A binder at this site has to cover a largely nonpolar stretch of strands and loops while accommodating the charged side chains scattered in and around it. The target is UPF0212 protein FQU85_11945 from Halobacteria, and the binder is a nanobody. All structures and binding effects here come from computation, not from laboratory measurement.

Target sequence: MDRRVVLEAAVPVYDVDTADEAVRIAIAKTGDSLNPDLNYVDIGPATRECPNCGEPENAAFVAADEGLVALELELTVYNVERDEHAARIARSELGRHLADVPLAVLDVADA

Starting nanobody: QVQLQESGGGLVQPGGSLRLSCAASGTDFNGYAMGWYRQAPGKERELVASIFVSVTSLYAESVEGRFTISRDNVKNTLYLQMNSLKPEDTAMYYCRDFETDSWGQGTQVTVSS

Predicted complex (target, then binder):
Amino acid sequence: MDRRVVLEAAVPVYDVDTADEAVRIAIAKTGDSLNPDLNYVDIGPATRECPNCGEPENAAFVAADEGLVALELELTVYNVERDEHAARIARSELGRHLADVPLAVLDVADA
Amino acid sequence: QVQLQESGGGLVQPGGSLRLSCAASGTDFNGYAMGWYRQAPGKERELVASIFVSVTSLYAESVEGRFTISRDNVKNTLYLQMNSLKPEDTAMYYCRDFETDSWGQGTQVTVSS
């Protein structure tokens, strides 16, 4: 059974002035790290909401030329029996390519 | 102004555990985006665990399954539970609040036999 896995990544970026710049650089940096082996992974800014009000928040925090960007990564894991196995495979594959980038599995669903 | 103070570091044998604490004080602290960094001698500082406003805990591959980040909002304290420690975990550990760009002074963790 094929499973769609969504992860969040906390990507540090440097020499940036704005949140928009940080997001663009984080996406490019992540894409470069995944190419060519994982070129099928969808990369985008994370969707985050204020826990108190539910309004969208920025995917990036920027201070002193340095940023931390929350990205969502999505891929399909093929031919797995369980959600936990799909999550572990996705986490491990992405982690090998994204050394020193914190990751968490957010969701696993049928593809 | 936000001040961060780490504690809980020390000398531990391989396979042991430590719990680091980062106490936050000052005005305007909300802790929506915080993390733990480490820096070993001769190496660049690396982000090993972070917690965002969504309360999602994220971990670097090298510490996944061994470290746990958590936050006590009543005490304004960020924690890092470190289990199954290895010699390569030896480093100065720092907490950071990204919104205020505040750093602690660090706490040393040394894992040796």

Residues are numbered sequentially along each chain, not by an antibody scheme. Each step changes the working design, the best binder predicted so far.

## Step 1: Position 58

The Leu58 to Lys variant is likely to bind less avidly than the starting design, which we keep. In the binder's CDR2, Leu58 rests against target Glu8, Ala9, Pro102, Leu103 and Ala104. With lysine, no reliable binding arrangement emerges. Although Glu8 offers an opposite charge, the patch is mostly nonpolar and probably a costly place to bury an amine.

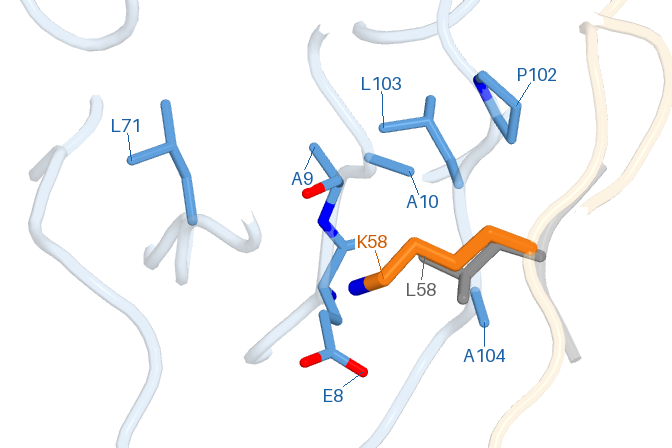
Leu58 to Lys, overlaid on the earlier design's pose near target Glu8, Pro102 and Leu103, with the old side chain gray, the new one orange and target residues blue. Dashes in these pictures mark polar contacts in a single prediction; only those that persist from model to model count as bonds in the text.

## Step 2: Positions 32 and 57

Introduced together, Tyr32 to Asn and Ser57 to Thr improve the predicted affinity, and both are carried forward. In CDR1, Tyr32 only grazes target Asn52, and its replacement makes no lasting contact. In CDR2, threonine brushes target Leu103 and Ala104 just as serine does. These contacts do not explain the gain.

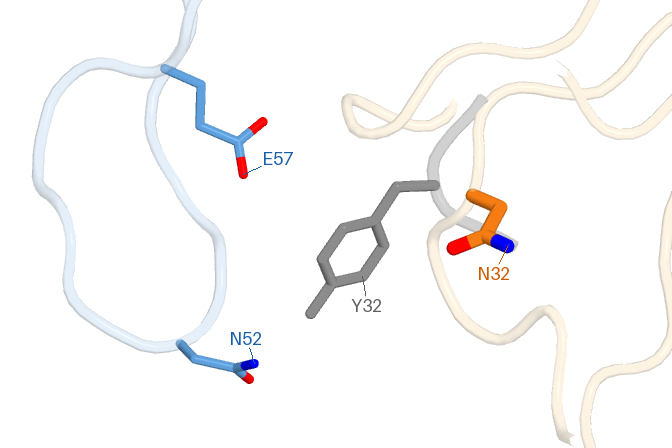
Tyr32 to Asn, with target Asn52 and Glu57.

## Step 3: Position 58

Leu58 to Phe likely makes a far poorer binder than the working design, so leucine stays. Its packing around target Pro102 and Leu103 gives way to a complex that cannot be modelled with confidence. Phenylalanine is also hydrophobic, which suggests that shape matters: a flat, rigid ring may not fit where a branched chain does.

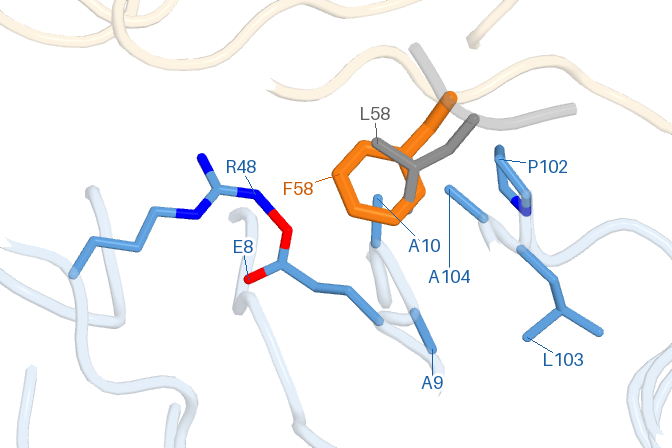
Leu58 to Phe, with target Glu8, Ala9, Pro102, Leu103 and Ala104.

## Step 4: Positions 52 and 53

For Phe52 to Met with Val53 to Leu, the prediction is an improvement, and both CDR2 changes join the working design. Methionine keeps the ring's contacts with target Ala10, Leu68 and Ala70, trading Glu8 and Arg48 for Phe61. Where valine skims the surface, leucine settles against target Glu8, Arg48 and Ala70. A flexible chain beside a longer one may fill this surface better, though we cannot credit either alone.

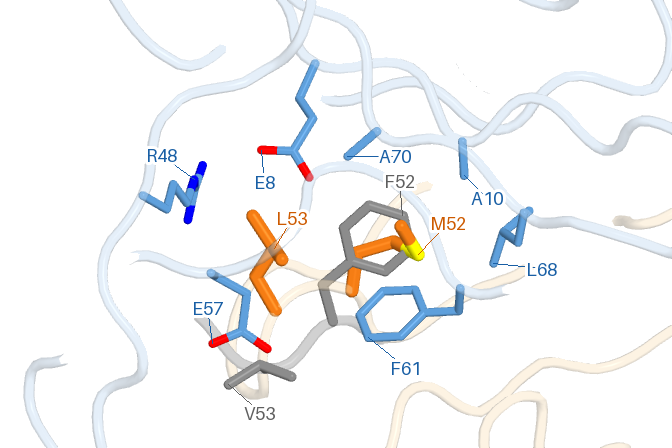
Phe52 to Met and Val53 to Leu, with target Ala10, Arg48, Phe61, Leu68 and Ala70.

## Step 5: Positions 33 and 101

Set against the working design, Ala33 to Pro with Asp101 to Asn shows superior computed binding, and we adopt both. Residue 33 in CDR1 still meets target Phe61, and residue 101 in CDR3 still meets target Ala63, while binder Glu99 loses touch with Phe61. Proline may stiffen its loop, and asparagine removes a negative charge facing an acidic target. Either could contribute.

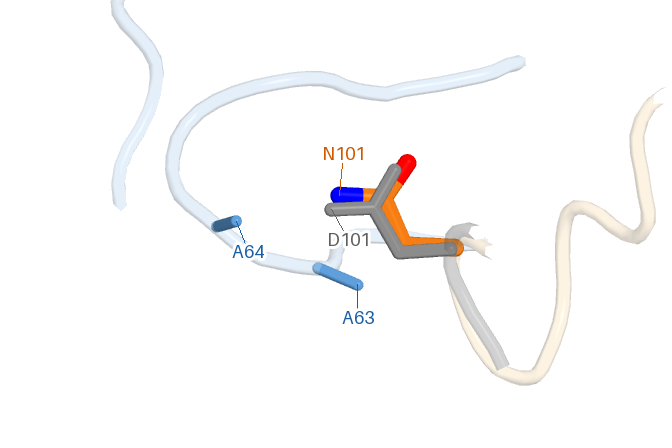
Asp101 to Asn, with target Ala63 and Ala64.

## Step 6: Positions 33 and 50

The variant with Pro33 to Phe and Ser50 to Tyr is likely to bind far less avidly, and we discard it. Beforehand, Pro33 lies against target Phe61 and Ser50 lightly touches target Ala10 and Leu68. Afterward, the binder has no dependable placement. One or both rings probably need more room than the interface offers.

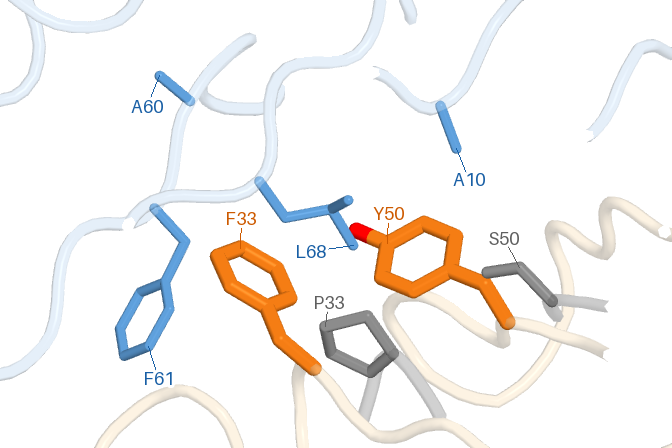
Ser50 to Tyr and Pro33 to Phe, with target Ala10, Phe61 and Leu68.

## Step 7: Position 59

Introduced into CDR2, Tyr59 to Asp severely compromises the predicted affinity, so tyrosine remains. Both residues hydrogen-bond through their backbone to target Arg91 and Leu103. Aspartate adds a salt bridge to Arg91, and new contacts appear elsewhere, although binder Glu64 leaves that arginine. The contacts do not account for so large a loss; perhaps the tyrosine ring supports the binder's local structure.

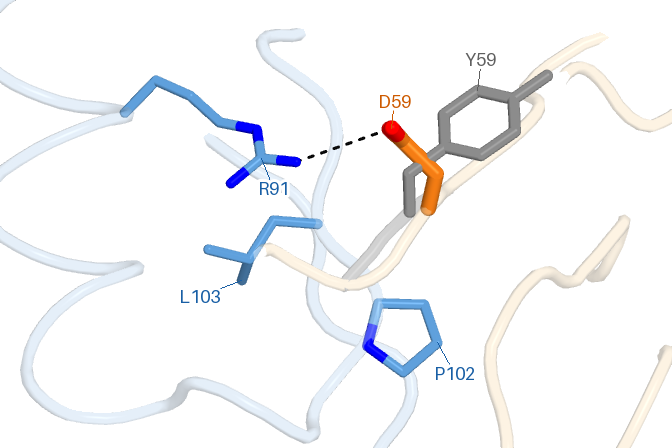
Tyr59 to Asp, with target Arg91, Pro102 and Leu103.

## Step 8: Positions 59 and 101

Tyr59 to Ser with Asn101 to His likely gives a much poorer binder, and neither is kept. Serine preserves the backbone bonds and adds a hydrogen bond to target Arg91. Histidine reaches beyond target Ala63 to Ala64 and Glu66, while binder Leu53 loses a contact with target Ala59. Extra contacts again fail to predict the outcome. The missing ring is a suspect, but histidine may share responsibility.

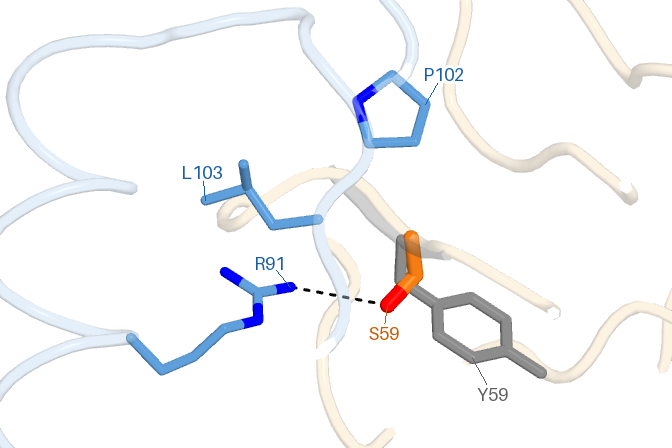
Tyr59 to Ser, with target Arg91, Pro102 and Leu103.

## Step 9: Positions 53 and 59

For Leu53 to Tyr with Tyr59 to Ser, the prediction is a decline, leaving the working design unchanged. Leu53 now contacts target Arg48 and Ala59. Tyrosine there spreads across target Arg48, Glu57, Asn58, Phe61 and Ala70, hydrogen-bonding to the Asn58 backbone. Ser59 bonds as before. The broader contact may not offset losing Tyr59, but the pairing prevents a separate verdict.

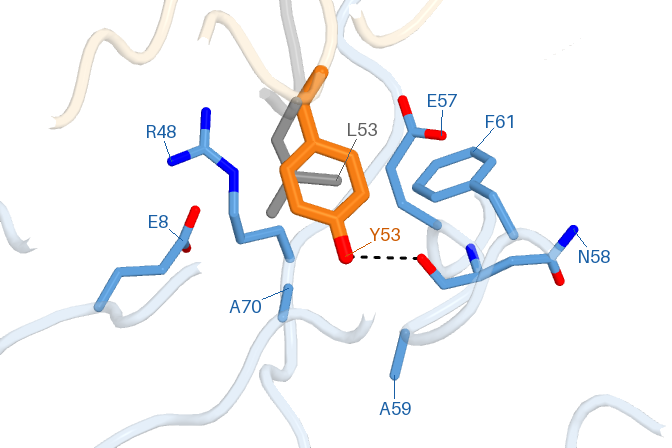
Leu53 to Tyr, with target Arg48, Glu57, Asn58, Phe61 and Ala70.

## Step 10: Positions 53 and 59

Compared with the working design, Leu53 to Lys with Tyr59 to Glu shows inferior computed binding and is dropped. Lysine leaves target Arg48 and Ala59 for Phe61, possibly repelled by the arginine, and binder Met52 loses target Ala10 and Phe61. Glutamate keeps the backbone bonds but forms no salt bridge. New hydrogen bonds from binder Ser54 and Thr56 to target Arg48 apparently do not compensate.

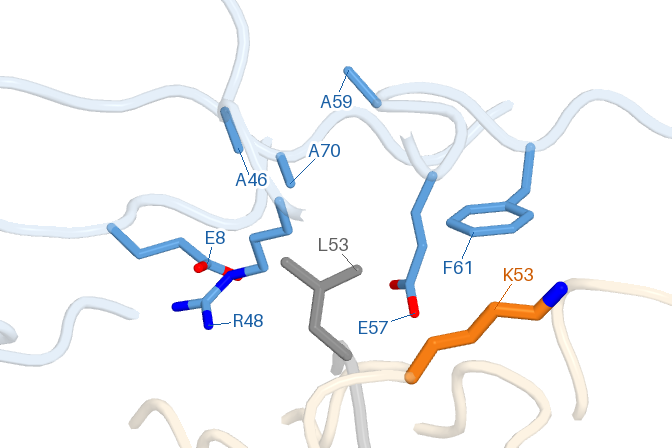
Leu53 to Lys, with target Arg48, Ala59 and Phe61.

## Step 11: Position 58

The Leu58 to Arg variant is likely to bind far less avidly, so we retain leucine. As with lysine, no convincing complex replaces the packing against target Ala9, Pro102 and their neighbors. A long, charged side chain seems ill suited to this patch, even with target Glu8 nearby.

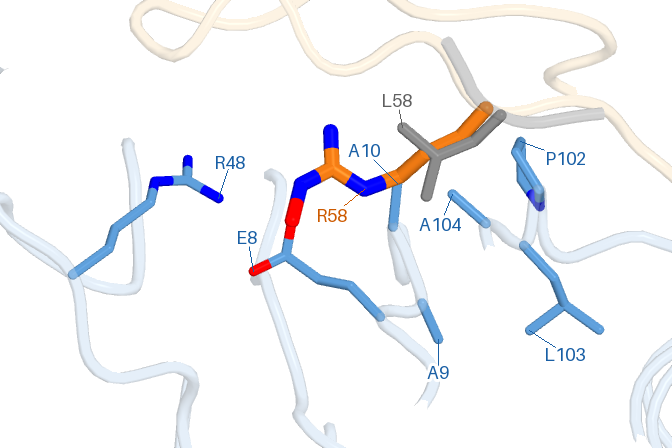
Leu58 to Arg, with target Glu8, Ala9, Pro102, Leu103 and Ala104.

## Step 12: Positions 58 and 98

Introduced together, Leu58 to Phe and Phe98 to Trp sharply reduce the predicted affinity, and both are set aside. In the working design, Phe98 of CDR3 covers target Leu68, but the variant cannot be positioned reliably. Phe58 alone does the same in step 3, so we learn little about tryptophan.

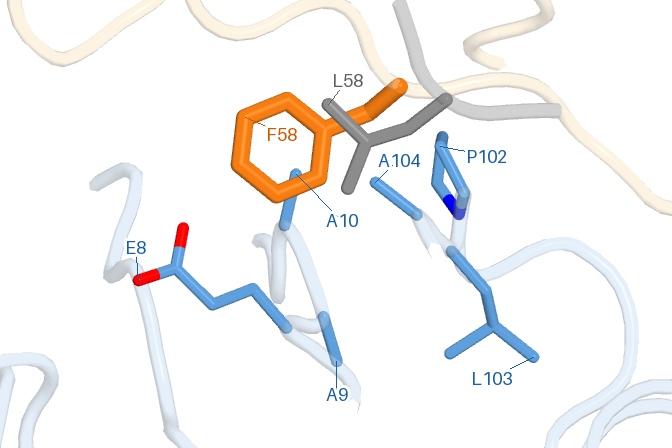
Leu58 to Phe, with target Ala9, Ala10, Pro102 and Leu103.

## Step 13: Position 50

Ser50 to Asp likely makes a far poorer binder, and serine stays. Aspartate keeps serine's glancing contacts with target Ala10 and Leu68 and adds one with Pro102, while binder Leu53 shifts from target Ala59 to Glu57. The carboxylate's target neighbors are all nonpolar, so it probably sheds water without gaining a partner.

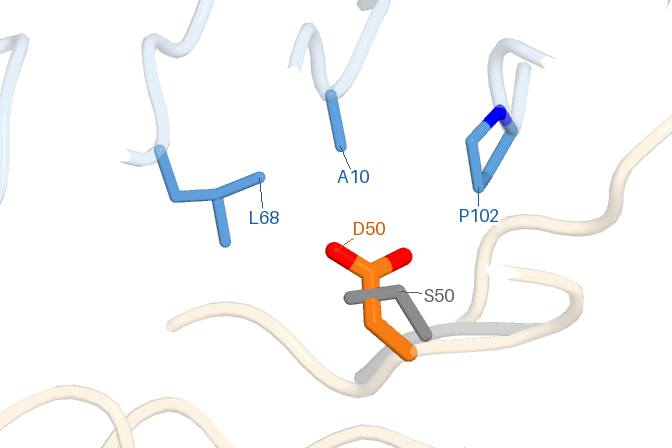
Ser50 to Asp, with target Ala10, Leu68 and Pro102.

## Step 14: Positions 53 and 58

For Leu53 to Val with Leu58 to Phe, the prediction is a steep decline, and both leucines remain. They normally meet target Arg48 and the Pro102 patch, respectively; without them, the binding geometry is uncertain. Phe58 could explain this by itself, masking any effect of valine.

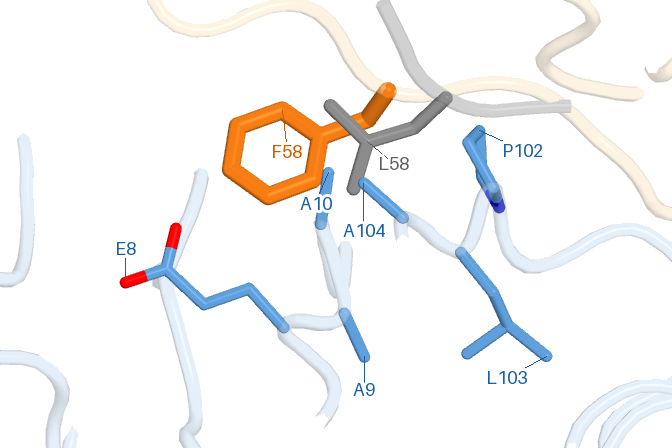
Leu58 to Phe, with target Glu8, Ala9, Pro102 and Ala104.

## Step 15: Position 101

Set against the working design, Asn101 to Val shows superior computed binding and is carried forward. Asparagine touches target Ala63, whereas valine contacts both Ala63 and Ala64. Alanine methyl groups offer an amide no hydrogen bonds, so a compact hydrophobic side chain is plausibly the better match.

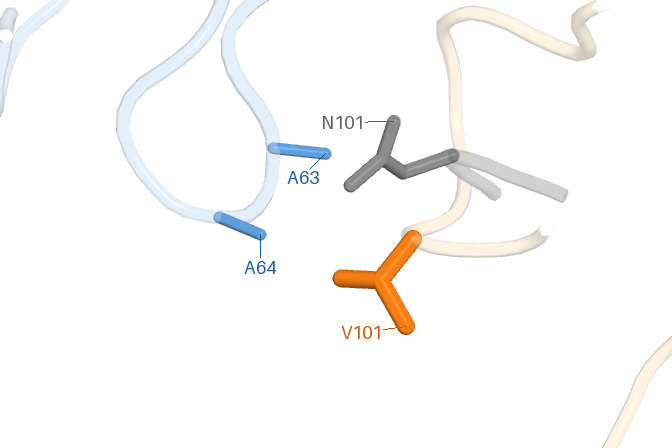
Asn101 to Val, with target Ala63 and Ala64.

## Step 16: Positions 53 and 58

The variant with Leu53 to Gln and Leu58 to Tyr is likely to bind far less avidly, and we keep neither change. Glutamine exchanges target Arg48 for Phe61. Tyrosine retains leucine's partners, adds target Ala10 and hydrogen-bonds to Glu8, while binder Ser50 loses contact with target Pro102. The ring may strain the surrounding fit, consistent with Phe58, though glutamine could also contribute.

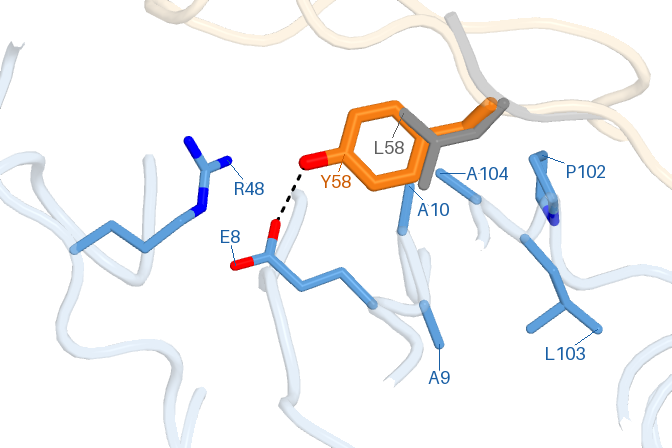
Leu58 to Tyr, with target Glu8, Ala10, Pro102 and Leu103.

## What the target wants

The best design comes from step 15. It carries Asn32, Pro33, Met52, Leu53, Thr57 and Val101, and is predicted to bind far better than the start, with a confidently modelled interface.

Final nanobody: QVQLQESGGGLVQPGGSLRLSCAASGTDFNGNPMGWYRQAPGKERELVASIMLSVTTLYAESVEGRFTISRDNVKNTLYLQMNSLKPEDTAMYYCRDFETVSWGQGTQVTVSS

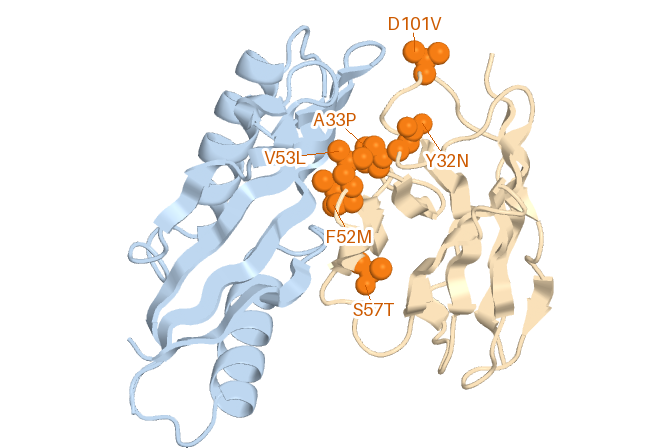
The final complex, with the target pale blue, the binder pale orange and side chains that differ from the start as orange spheres.

The predictions favor nonpolar side chains of modest size: binder Leu58 against target Pro102 to Ala104, and Val101 against target Ala63 and Ala64. Supported only by paired changes are Met52 over target Ala10, Phe61, Leu68 and Ala70, Leu53 against target Arg48, and Pro33 against target Phe61. Binder position 50 appears to need a small, uncharged residue, and position 59 its tyrosine, whose backbone bonds to target Arg91 and Leu103.

The final model also places binder Leu47 on target Pro12 and Pro102 and binder Phe98 on target Leu68, with salt bridges from binder Glu61 to target Arg91 and binder Arg96 to target Glu66. None of these is tested alone.

The predictions argue against positive charge or aromatic rings at binder position 58, an acid at 50, rings at 33 and 50 together, and trading Tyr59 for a smaller polar residue, even one that adds a hydrogen bond or salt bridge.